Side-chain replacements in a nanobody against an HTH domain-containing protein

The target is an HTH domain-containing protein from unclassified Clostridioides: MKKYYSEDVIKLLIKNINIEKMTNNSIVFTKEFKLHAVRENLEKGRFPKDIFLEAGIDLKIIGFDKPKDCLRRWRKIYLKQGEASLVSKSSRELNLKKKTNIKDELKRAKARIKYLEMENNFLKKIDALERTVIK

The starting binder is a nanobody (VHH) of 117 residues: QVQLQESGGGLVQAGGSLRLSCAASGSTSSILAMGWYRQAPGKQRELVAVIKDDWTFYADSVKGRFTISRDNAKNTVYLQMDSLRPEDTAVYYCNAVLRTNPSIDYWGQGTQVTVSS

Computed backbone of the complex, before any changes:
């Protein structure tokens, strides 16, 4: 869904430490917030909407589905490429530095992914129920 | 806490230019964003421009005419105002928001900009 952000909304949201920048049509969240949100969702089982609300982000402004959509995208990136991948264009350099011990890292990552996928399936069920009740 | 001191205001003819400066002191390492607002007589204070790290934002009424910039070494933010119009006449306020408590706005004393036709 395409959003237009008025100057009043931009004035309000630029004060949020978790927002890196905005235009009238986009919001870019900080790397720190994206990592925080992914970890809270995957490791602690917190709902995407609660993570955003506790970060001071008004869901009426960004859209009630935005937290779920962001977390879906960020989890996918994080699980494939690690936490450095949430840092925009510089992630290639970080990936090159991690070539050592790749076999061990791959084994641990596969085990972690399997565990997190079970948690993710549970969270999807709860999130779907919340959207039905809210809407 | 931060303290903000504006300078550079004055009287200028329409079509002219002015450069405002805002020097920040105090807890400047905690600054999240800085910007310029303006208030004309009988009107509400309105956003003019904001700078946050390398990102800038401009109100539609000033896009293409005003430029905000920052000198990190001096903790100073500038507003270059070109192609000034009588409707730009206002008191211009420097604003800062801190990471430690973003809900609190810090303001300078304001500097008068008057654009004569």
């Amino acid at each position: 869904m395409k959003k237009y952000y008025s100057e009043d909304v931009i004035k309000l949201l630029i004060k949020n430490i978790n927002i890196e920048k905005m235009t009238n049509n986009s919001i870019v969240f900080t790397k720190e917030f994206k990592l925080h949100a992914v970890r809270e969702n995957l490791e602690k089982g917190r709902f995407p909407k609660d993570i955003f609300l506790e970060a001071g982000i008004d869901l009426k402004i960004i859209g009630f589905d935005k937290p779920k959509d962001c977390l879906r995208r960020w989890r996918k990136i994080y699980l494939k490429q690690g936490e450095a991948s949430l840092v925009s264009k510089s992630s290639r350099e970080l990936n090159l530095k991690k070539k050592t011990n790749i076999k061990d890292e791959l084994k641990r990552a596969k085990a972690r992914i399997k565990y997190l996928e079970m948690e993710n399936n549970f969270l999807k069920k709860i999130d779907a129920l919340e959207r039905t009740v809210i809407k | 806490q931060v303290q903000l001191q504006e300078s550079g205001g004055g009287l200028v003819q329409a079509g002219g230019s002015l450069r405002l400066s805002c020097a920040a002191s105090g807890s400047t390492s905690s600054i999240l964003a800085m910007g310029w607002y303006r208030q004309a007589p009988g009107k509400q204070r309105e956003l003019v421009a904001v700078i946050k790290d390398d990102w800038t934002f401009y109100a539609d009424s000033v896009k293409g005419r005003f430029t905000i910039s920052r000198d990190n070494a001096k903790n100073t933010v500038y507003l270059q105002m070109d192609s000034l119009r009588p409707e730009d006449t206002a008191v211009y306020y420097c604003n800062a928001v801190l990471r430690t408590n973003p809900s609190i706005d810090y303001w300078g004393q304001g500097t008068q900009v008057t654009v004569s036709s």

The site spans a target helix carrying Glu7, Ile10, Ile14 and Lys15, the loop from Asn16 to Ile19, and a strand carrying Lys21 and Met22. It offers hydrophobic side chains, charged groups and backbone available for hydrogen bonding. The nanobody meets it mainly through its three binding loops, CDR1, CDR2 and CDR3. Numbering is sequential along each chain and follows no antibody scheme.

All structures and binding effects here are computed predictions, not measurements. Each candidate is made from, and compared with, the parent sequence, meaning the best design so far.

1. What happens with serine in place of Lys52 in CDR2 and asparagine in place of Asp105 in CDR3? Result: Predicted affinity falls. In the parent sequence, Lys52 hydrogen-bonds to the backbone of target Ile14, Asn16 and Ile19, and Asp105 forms a salt bridge with target Lys15. The candidate has no reliable pose, but serine's short reach and asparagine's lack of charge could each contribute.

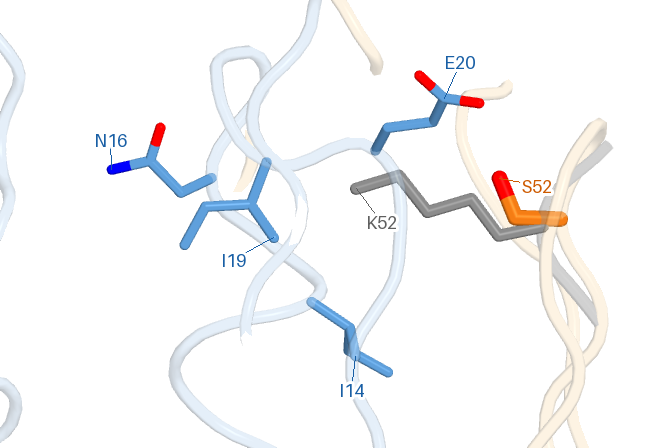
Serine in place of Lys52, overlaid on the parent's pose, with the old side chain gray, the new one orange, and target Ile14, Asn16, Ile19 and Glu20 blue. The close-ups each come from a single predicted structure, whose polar contacts are dashed; only those that persist from model to model count as bonds in the text.

2. How does CDR3 fare with valine in place of Pro102 and serine in place of Asp105? Result: Predicted affinity falls. Both original residues meet target Lys15, proline by packing and aspartate by charge. The new contacts are uncertain, though the replacements may loosen the loop while removing the lysine's charged partner.

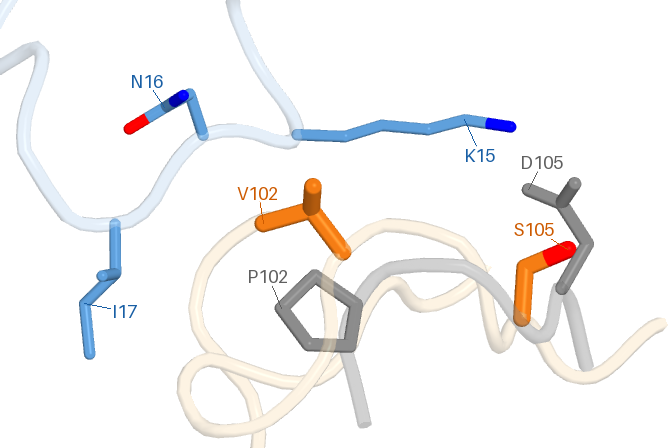
Valine in place of Pro102 and serine in place of Asp105, overlaid on the parent's pose near target Lys15, Asn16 and Ile17.

3. What follows from methionine in place of Phe57 in CDR2 and glutamate in place of Asp105? Result: The pair lowers predicted affinity, and the binder cannot be placed with confidence. Glutamate keeps the charge that pairs with target Lys15, whereas flexible methionine gives up the ring resting on target Glu7 and Ile10. Their separate effects are unresolved here.

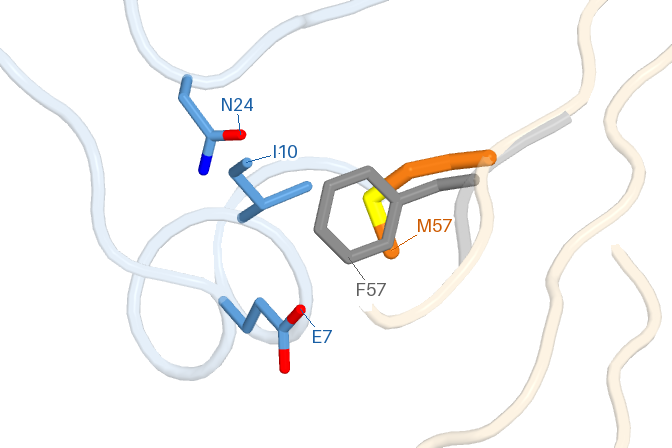
Methionine in place of Phe57, with target Glu7, Ile10 and Asn24.

4. What about tryptophan in place of Val97 and tyrosine in place of Asp105, both in CDR3? Result: Predicted affinity falls. The parent sequence meets target Lys15 with a compact valine and an acid. Two bulky rings may crowd that lysine without balancing its charge, although there is no dependable pose to confirm this.

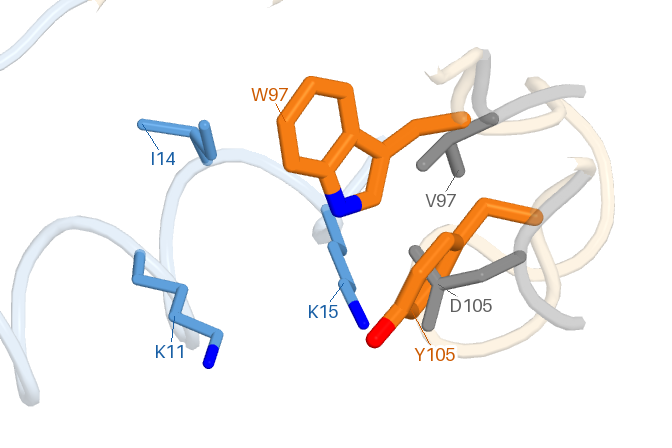
Tryptophan in place of Val97 and tyrosine in place of Asp105, overlaid on the parent's pose near target Lys11, Ile14 and Lys15.

5. How does CDR2 respond to leucine in place of both Trp55 and Phe57? Result: There is a fall in predicted affinity. Binder Trp55 lies against target Ile10, Ile14, Lys21 and Met22 and hydrogen-bonds to the Met22 backbone, while binder Phe57 covers target Glu7 and Ile10. The new arrangement is unclear, but leucines probably cover less of this surface.

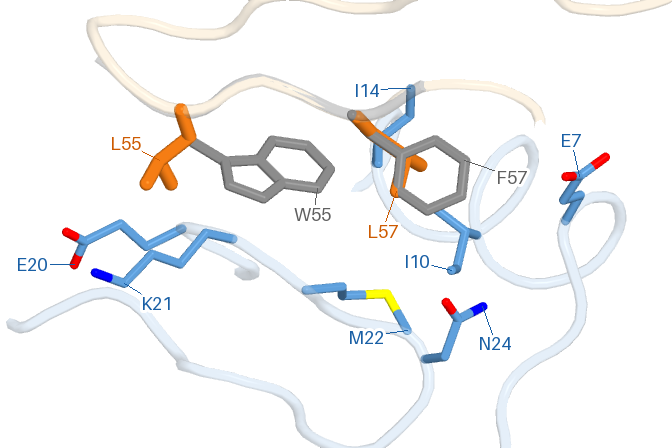
Leucine in place of Trp55 and Phe57, overlaid on the parent's pose near target Glu7, Ile10, Ile14, Lys21 and Met22.

6. What comes of arginine in place of Tyr58 in CDR2 and valine in place of Pro102? Result: Predicted affinity falls, with no trustworthy pose. Binder Tyr58 has no steady hold on the target, while Pro102 rests against target Lys15. Losing proline's packing or rigidity is a possible cause.

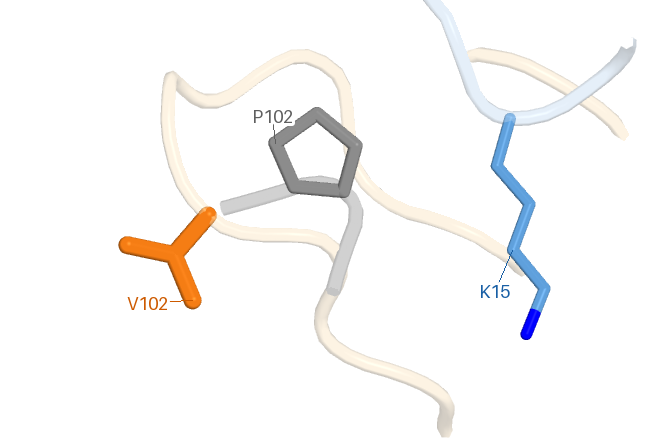
Valine in place of Pro102, overlaid on the parent's pose beside target Lys15.

7. What does phenylalanine in place of Tyr58 do alone? Result: Predicted affinity is about unchanged, and the parent sequence stays. Neither ring makes a lasting target contact, so the tyrosine hydroxyl appears to matter little.

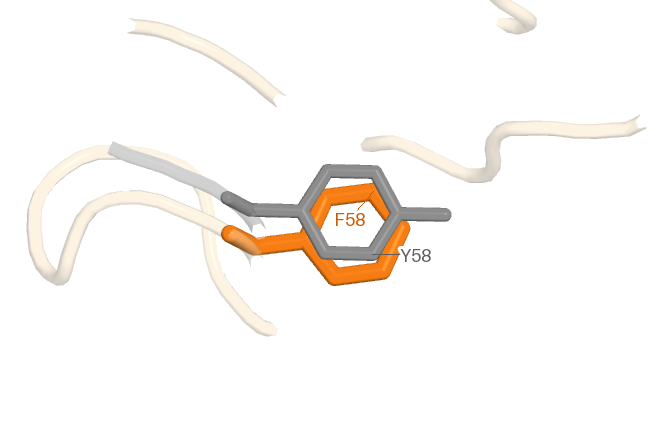
Phenylalanine in place of Tyr58, with no target residue close enough to draw.

8. What happens with valine in place of Thr28 in CDR1 and asparagine in place of Phe57? Result: This candidate's predicted affinity falls, and its placement is uncertain. Binder Thr28 has no regular contact to lose. Small, polar asparagine seems a poor substitute for a ring against target Glu7 and Ile10, though its effect is not isolated.

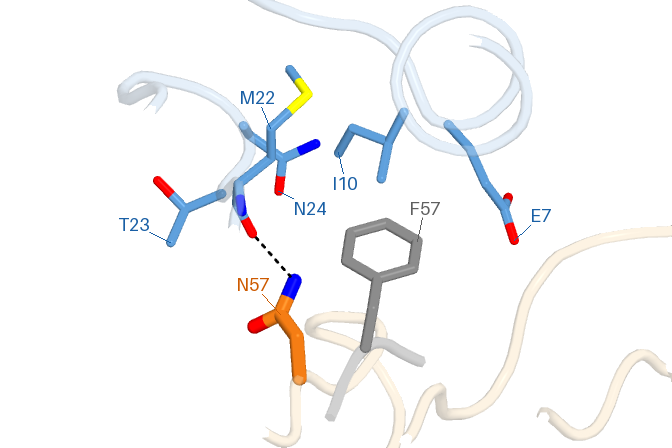
Asparagine in place of Phe57, with target Glu7, Ile10, Met22, Thr23 and Asn24.

9. How does leucine in place of both Trp55 and Asp105 fare? Result: Predicted affinity falls. No clear pose emerges, but leucine's side chain can supply neither tryptophan's hydrogen bond to target Met22 nor aspartate's salt bridge to target Lys15. Either loss could matter.

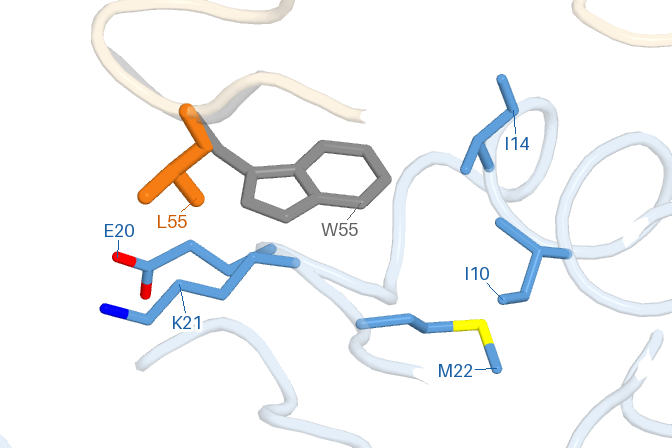
Leucine in place of Trp55, overlaid on the parent's pose near target Ile10, Ile14, Lys21 and Met22.

10. What about lysine in place of Trp55 and tyrosine in place of Ala59, both in CDR2? Result: Together they lower predicted affinity and leave the pose in doubt. Lysine would bring a charge to where tryptophan covers target Ile10, Ile14 and Met22. Tyrosine adds bulk where alanine only grazes target Glu7, so either may fit poorly.

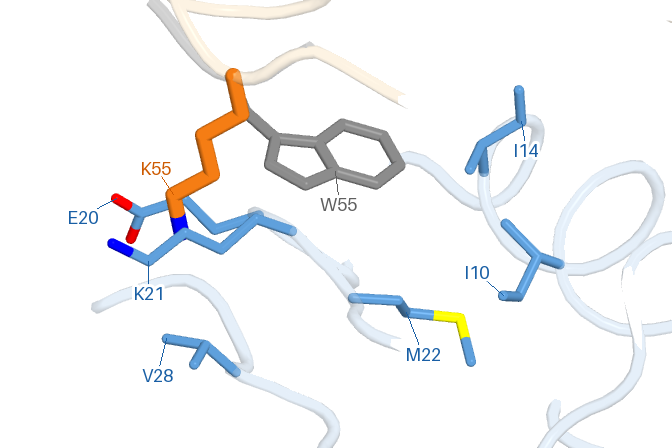
Lysine in place of Trp55, overlaid on the parent's pose near target Ile10, Ile14, Lys21 and Met22.

11. What follows from tyrosine in place of Leu32 in CDR1 and serine in place of Arg99 in CDR3? Result: Predicted affinity falls. Binder Leu32 sits against target Lys15 and Ile17, and binder Arg99 brushes the same isoleucine. Packing there may be disturbed, but without a reliable pose the cause stays open.

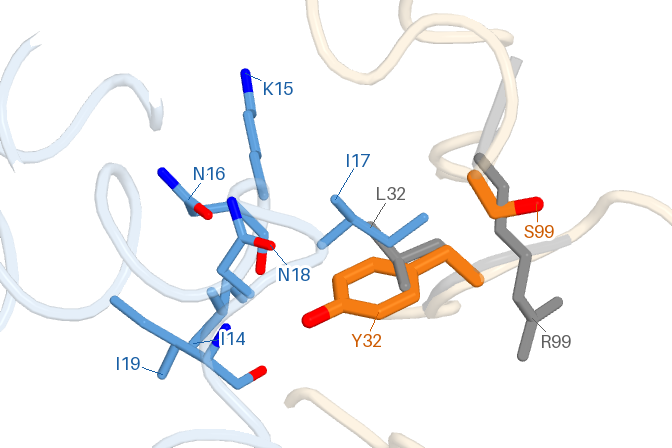
Tyrosine in place of Leu32 and serine in place of Arg99, overlaid on the parent's pose along target Ile14 to Ile19.

12. How does CDR3 fare with glutamine in place of Asn101 and proline in place of Ser103? Result: Predicted affinity rises sharply, and this candidate becomes the parent sequence. Neither old residue engages the target steadily. Gln101 now hydrogen-bonds to target Asn18 and the backbone of target Glu54 and touches target Ala55, while Pro103 lies against target Lys15. Binder Leu47, in the framework, gains contact with target Lys11, although binder Leu32 and Pro102 lose their packing against target Lys15. Glutamine's extra reach and proline's stiffness plausibly help, but the credit belongs to the pair.

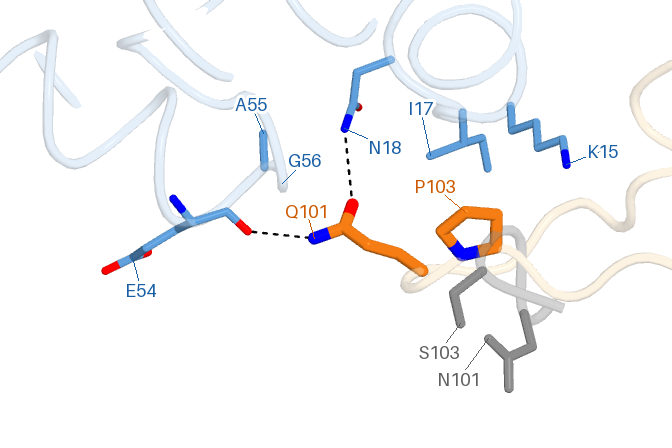
Glutamine in place of Asn101 and proline in place of Ser103, with the old binder overlaid on the new pose near target Lys15, Asn18, Glu54 and Ala55.

13. What comes of valine in place of Leu32 and tyrosine in place of Phe57? Result: Predicted affinity falls steeply, and no convincing pose remains. In this parent sequence, Leu32 only skims target Ile14 to Ile17, and valine is shorter still. Tyrosine keeps the ring but adds a hydroxyl that may be unwelcome near target Glu7 and Ile10. The contacts do not explain the size of the fall.

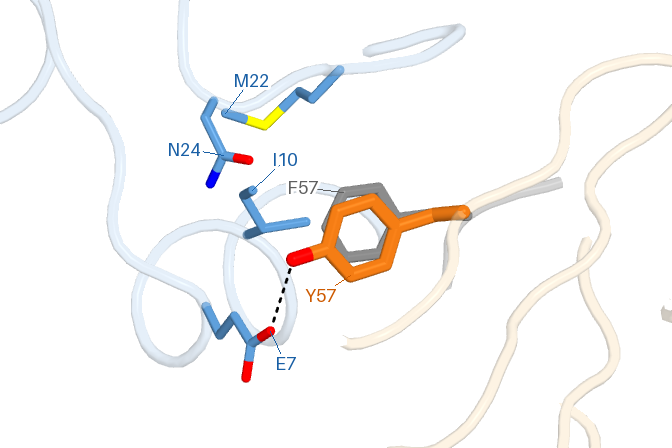
Tyrosine in place of Phe57, with target Glu7, Ile10, Met22 and Asn24.

14. What does glutamate in place of Asp105 do alone? Result: Predicted affinity rises, and the replacement is carried forward. Glutamate keeps the salt bridge with target Lys15 and also packs against it, probably thanks to its extra methylene group. This points toward methionine as the problem in candidate 3, although the parent sequence there differs.

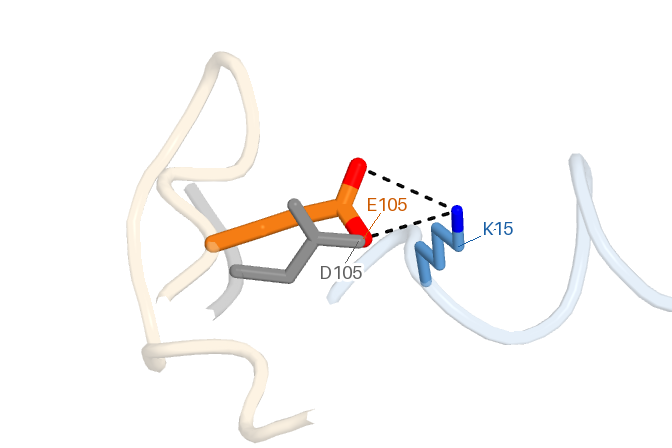
Glutamate in place of Asp105, beside target Lys15.

15. What does glutamine in place of Trp55 do alone? Result: There is a large fall in predicted affinity. Tryptophan in this parent sequence covers target Ile14, Lys21 and Met22. Glutamine hydrogen-bonds to the Met22 backbone but packs only against Lys21. The pose shifts, and binder Phe57 loses its packing against target Glu7. A hydrogen bond apparently cannot make up for the broad ring surface.

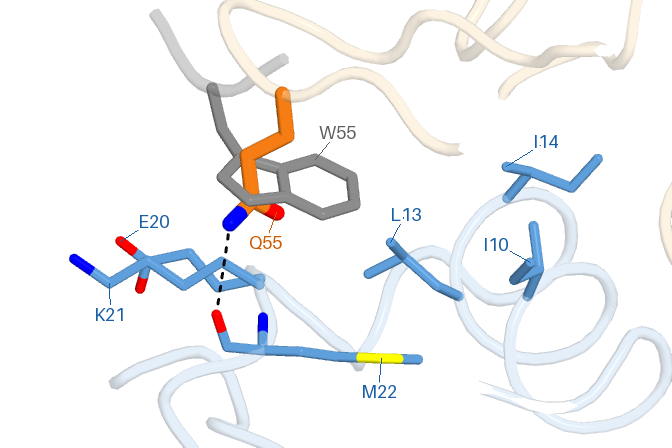
Glutamine in place of Trp55, with target Ile10, Ile14, Lys21 and Met22.

16. How does arginine in place of Tyr58 fare by itself? Result: Predicted affinity holds roughly level, and the replacement is not kept. Tyrosine here just grazes target Glu7, and arginine finds no steady partner. That tolerance suggests valine at binder position 102 is the likelier cause of the fall in candidate 6.

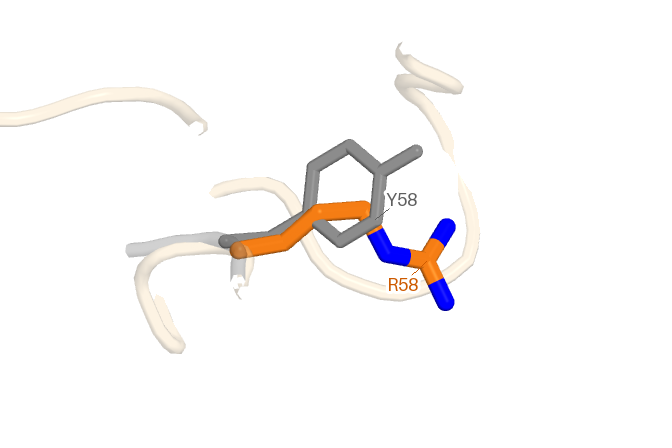
Arginine in place of Tyr58, with no target residue close enough to draw.

17. What happens with threonine in place of Val50 in CDR2 and serine in place of Glu105? Result: Predicted affinity falls sharply, with the binder's position unresolved. Threonine puts a hydroxyl where valine meets hydrophobic target Ile14. Serine lacks both the charge and the length that glutamate brings to target Lys15. Both could be costly.

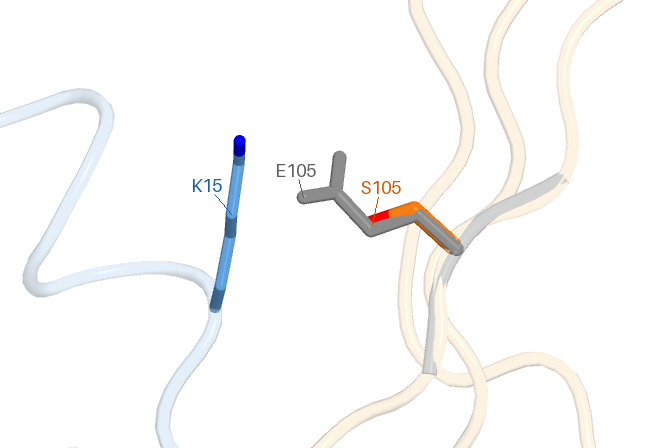
Serine in place of Glu105, overlaid on the parent's pose beside target Lys15.

18. What follows from leucine in place of Ala33 in CDR1 and glycine in place of Asp53 in CDR2? Result: Predicted affinity rises, and both replacements are kept. Leucine reaches target Ile14, whereas alanine makes no lasting contact. Binder position 53 has no steady contact before or after. Binder Leu32 also regains its packing against target Lys15, and binder Lys52 settles against target Glu20. Added hydrophobic burial is a plausible reason, but glycine may also help by letting CDR2 adjust.

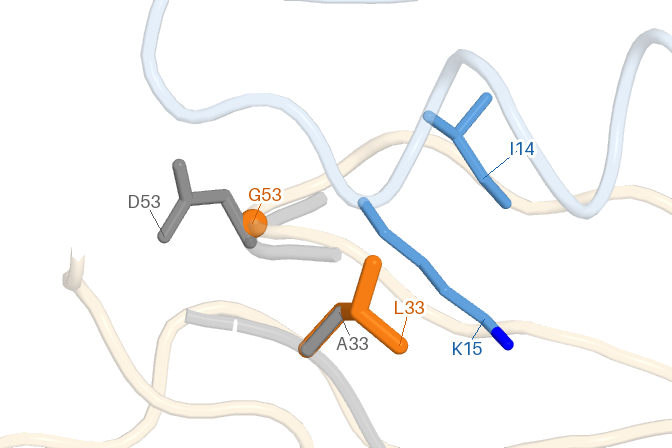
Leucine in place of Ala33 and glycine in place of Asp53, with target Ile14 and Lys15.

The best design overall is candidate 18, which carries Leu33, Gly53, Gln101, Pro103 and Glu105. Its predicted affinity is far above that of the starting binder, and its interface is modelled with confidence.

Final sequence: QVQLQESGGGLVQAGGSLRLSCAASGSTSSILLMGWYRQAPGKQRELVAVIKGDWTFYADSVKGRFTISRDNAKNTVYLQMDSLRPEDTAVYYCNAVLRTQPPIEYWGQGTQVTVSS

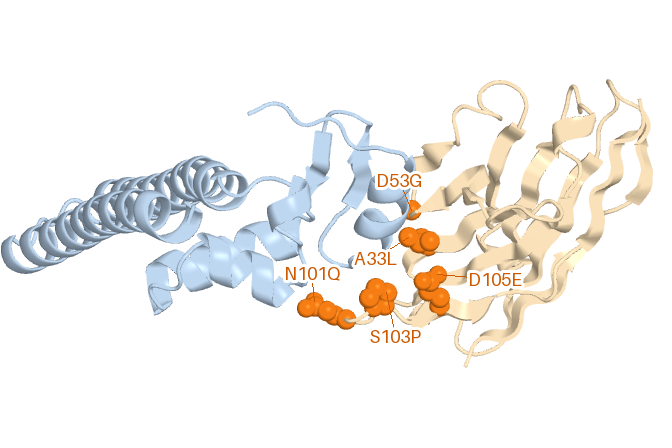
The whole final complex, with the target pale blue, the binder pale orange and side chains that differ from the start as orange spheres.

What the predictions favor against this target begins with hydrophobic cover around its Ile14. Binder Leu33 and Val50 supply aliphatic side chains there, and Trp55 extends a large ring across to target Lys21 and Met22. Binder Phe57 covers target Glu7 and Ile10. Every candidate replacing either ring has lower predicted affinity, although only Trp55 is tested alone.

Around target Lys15, the predictions favor an acid at binder position 105, glutamate over aspartate, with nonpolar packing from binder Leu32, Val97 and Pro103. They also favor long polar side chains that reach the target backbone: binder Lys52 at target Ile14, Asn16 and Ile19, and binder Gln101 at target Glu54. Binder position 58 accepts phenylalanine or arginine with little effect.

The clearest thing to avoid is a smaller or more polar residue at binder position 55. On the weaker evidence of paired replacements, the predictions also argue against removing the charge at 105, shortening Lys52, making Val50 polar, enlarging Val97, putting valine at 102, or replacing Leu32 or Phe57.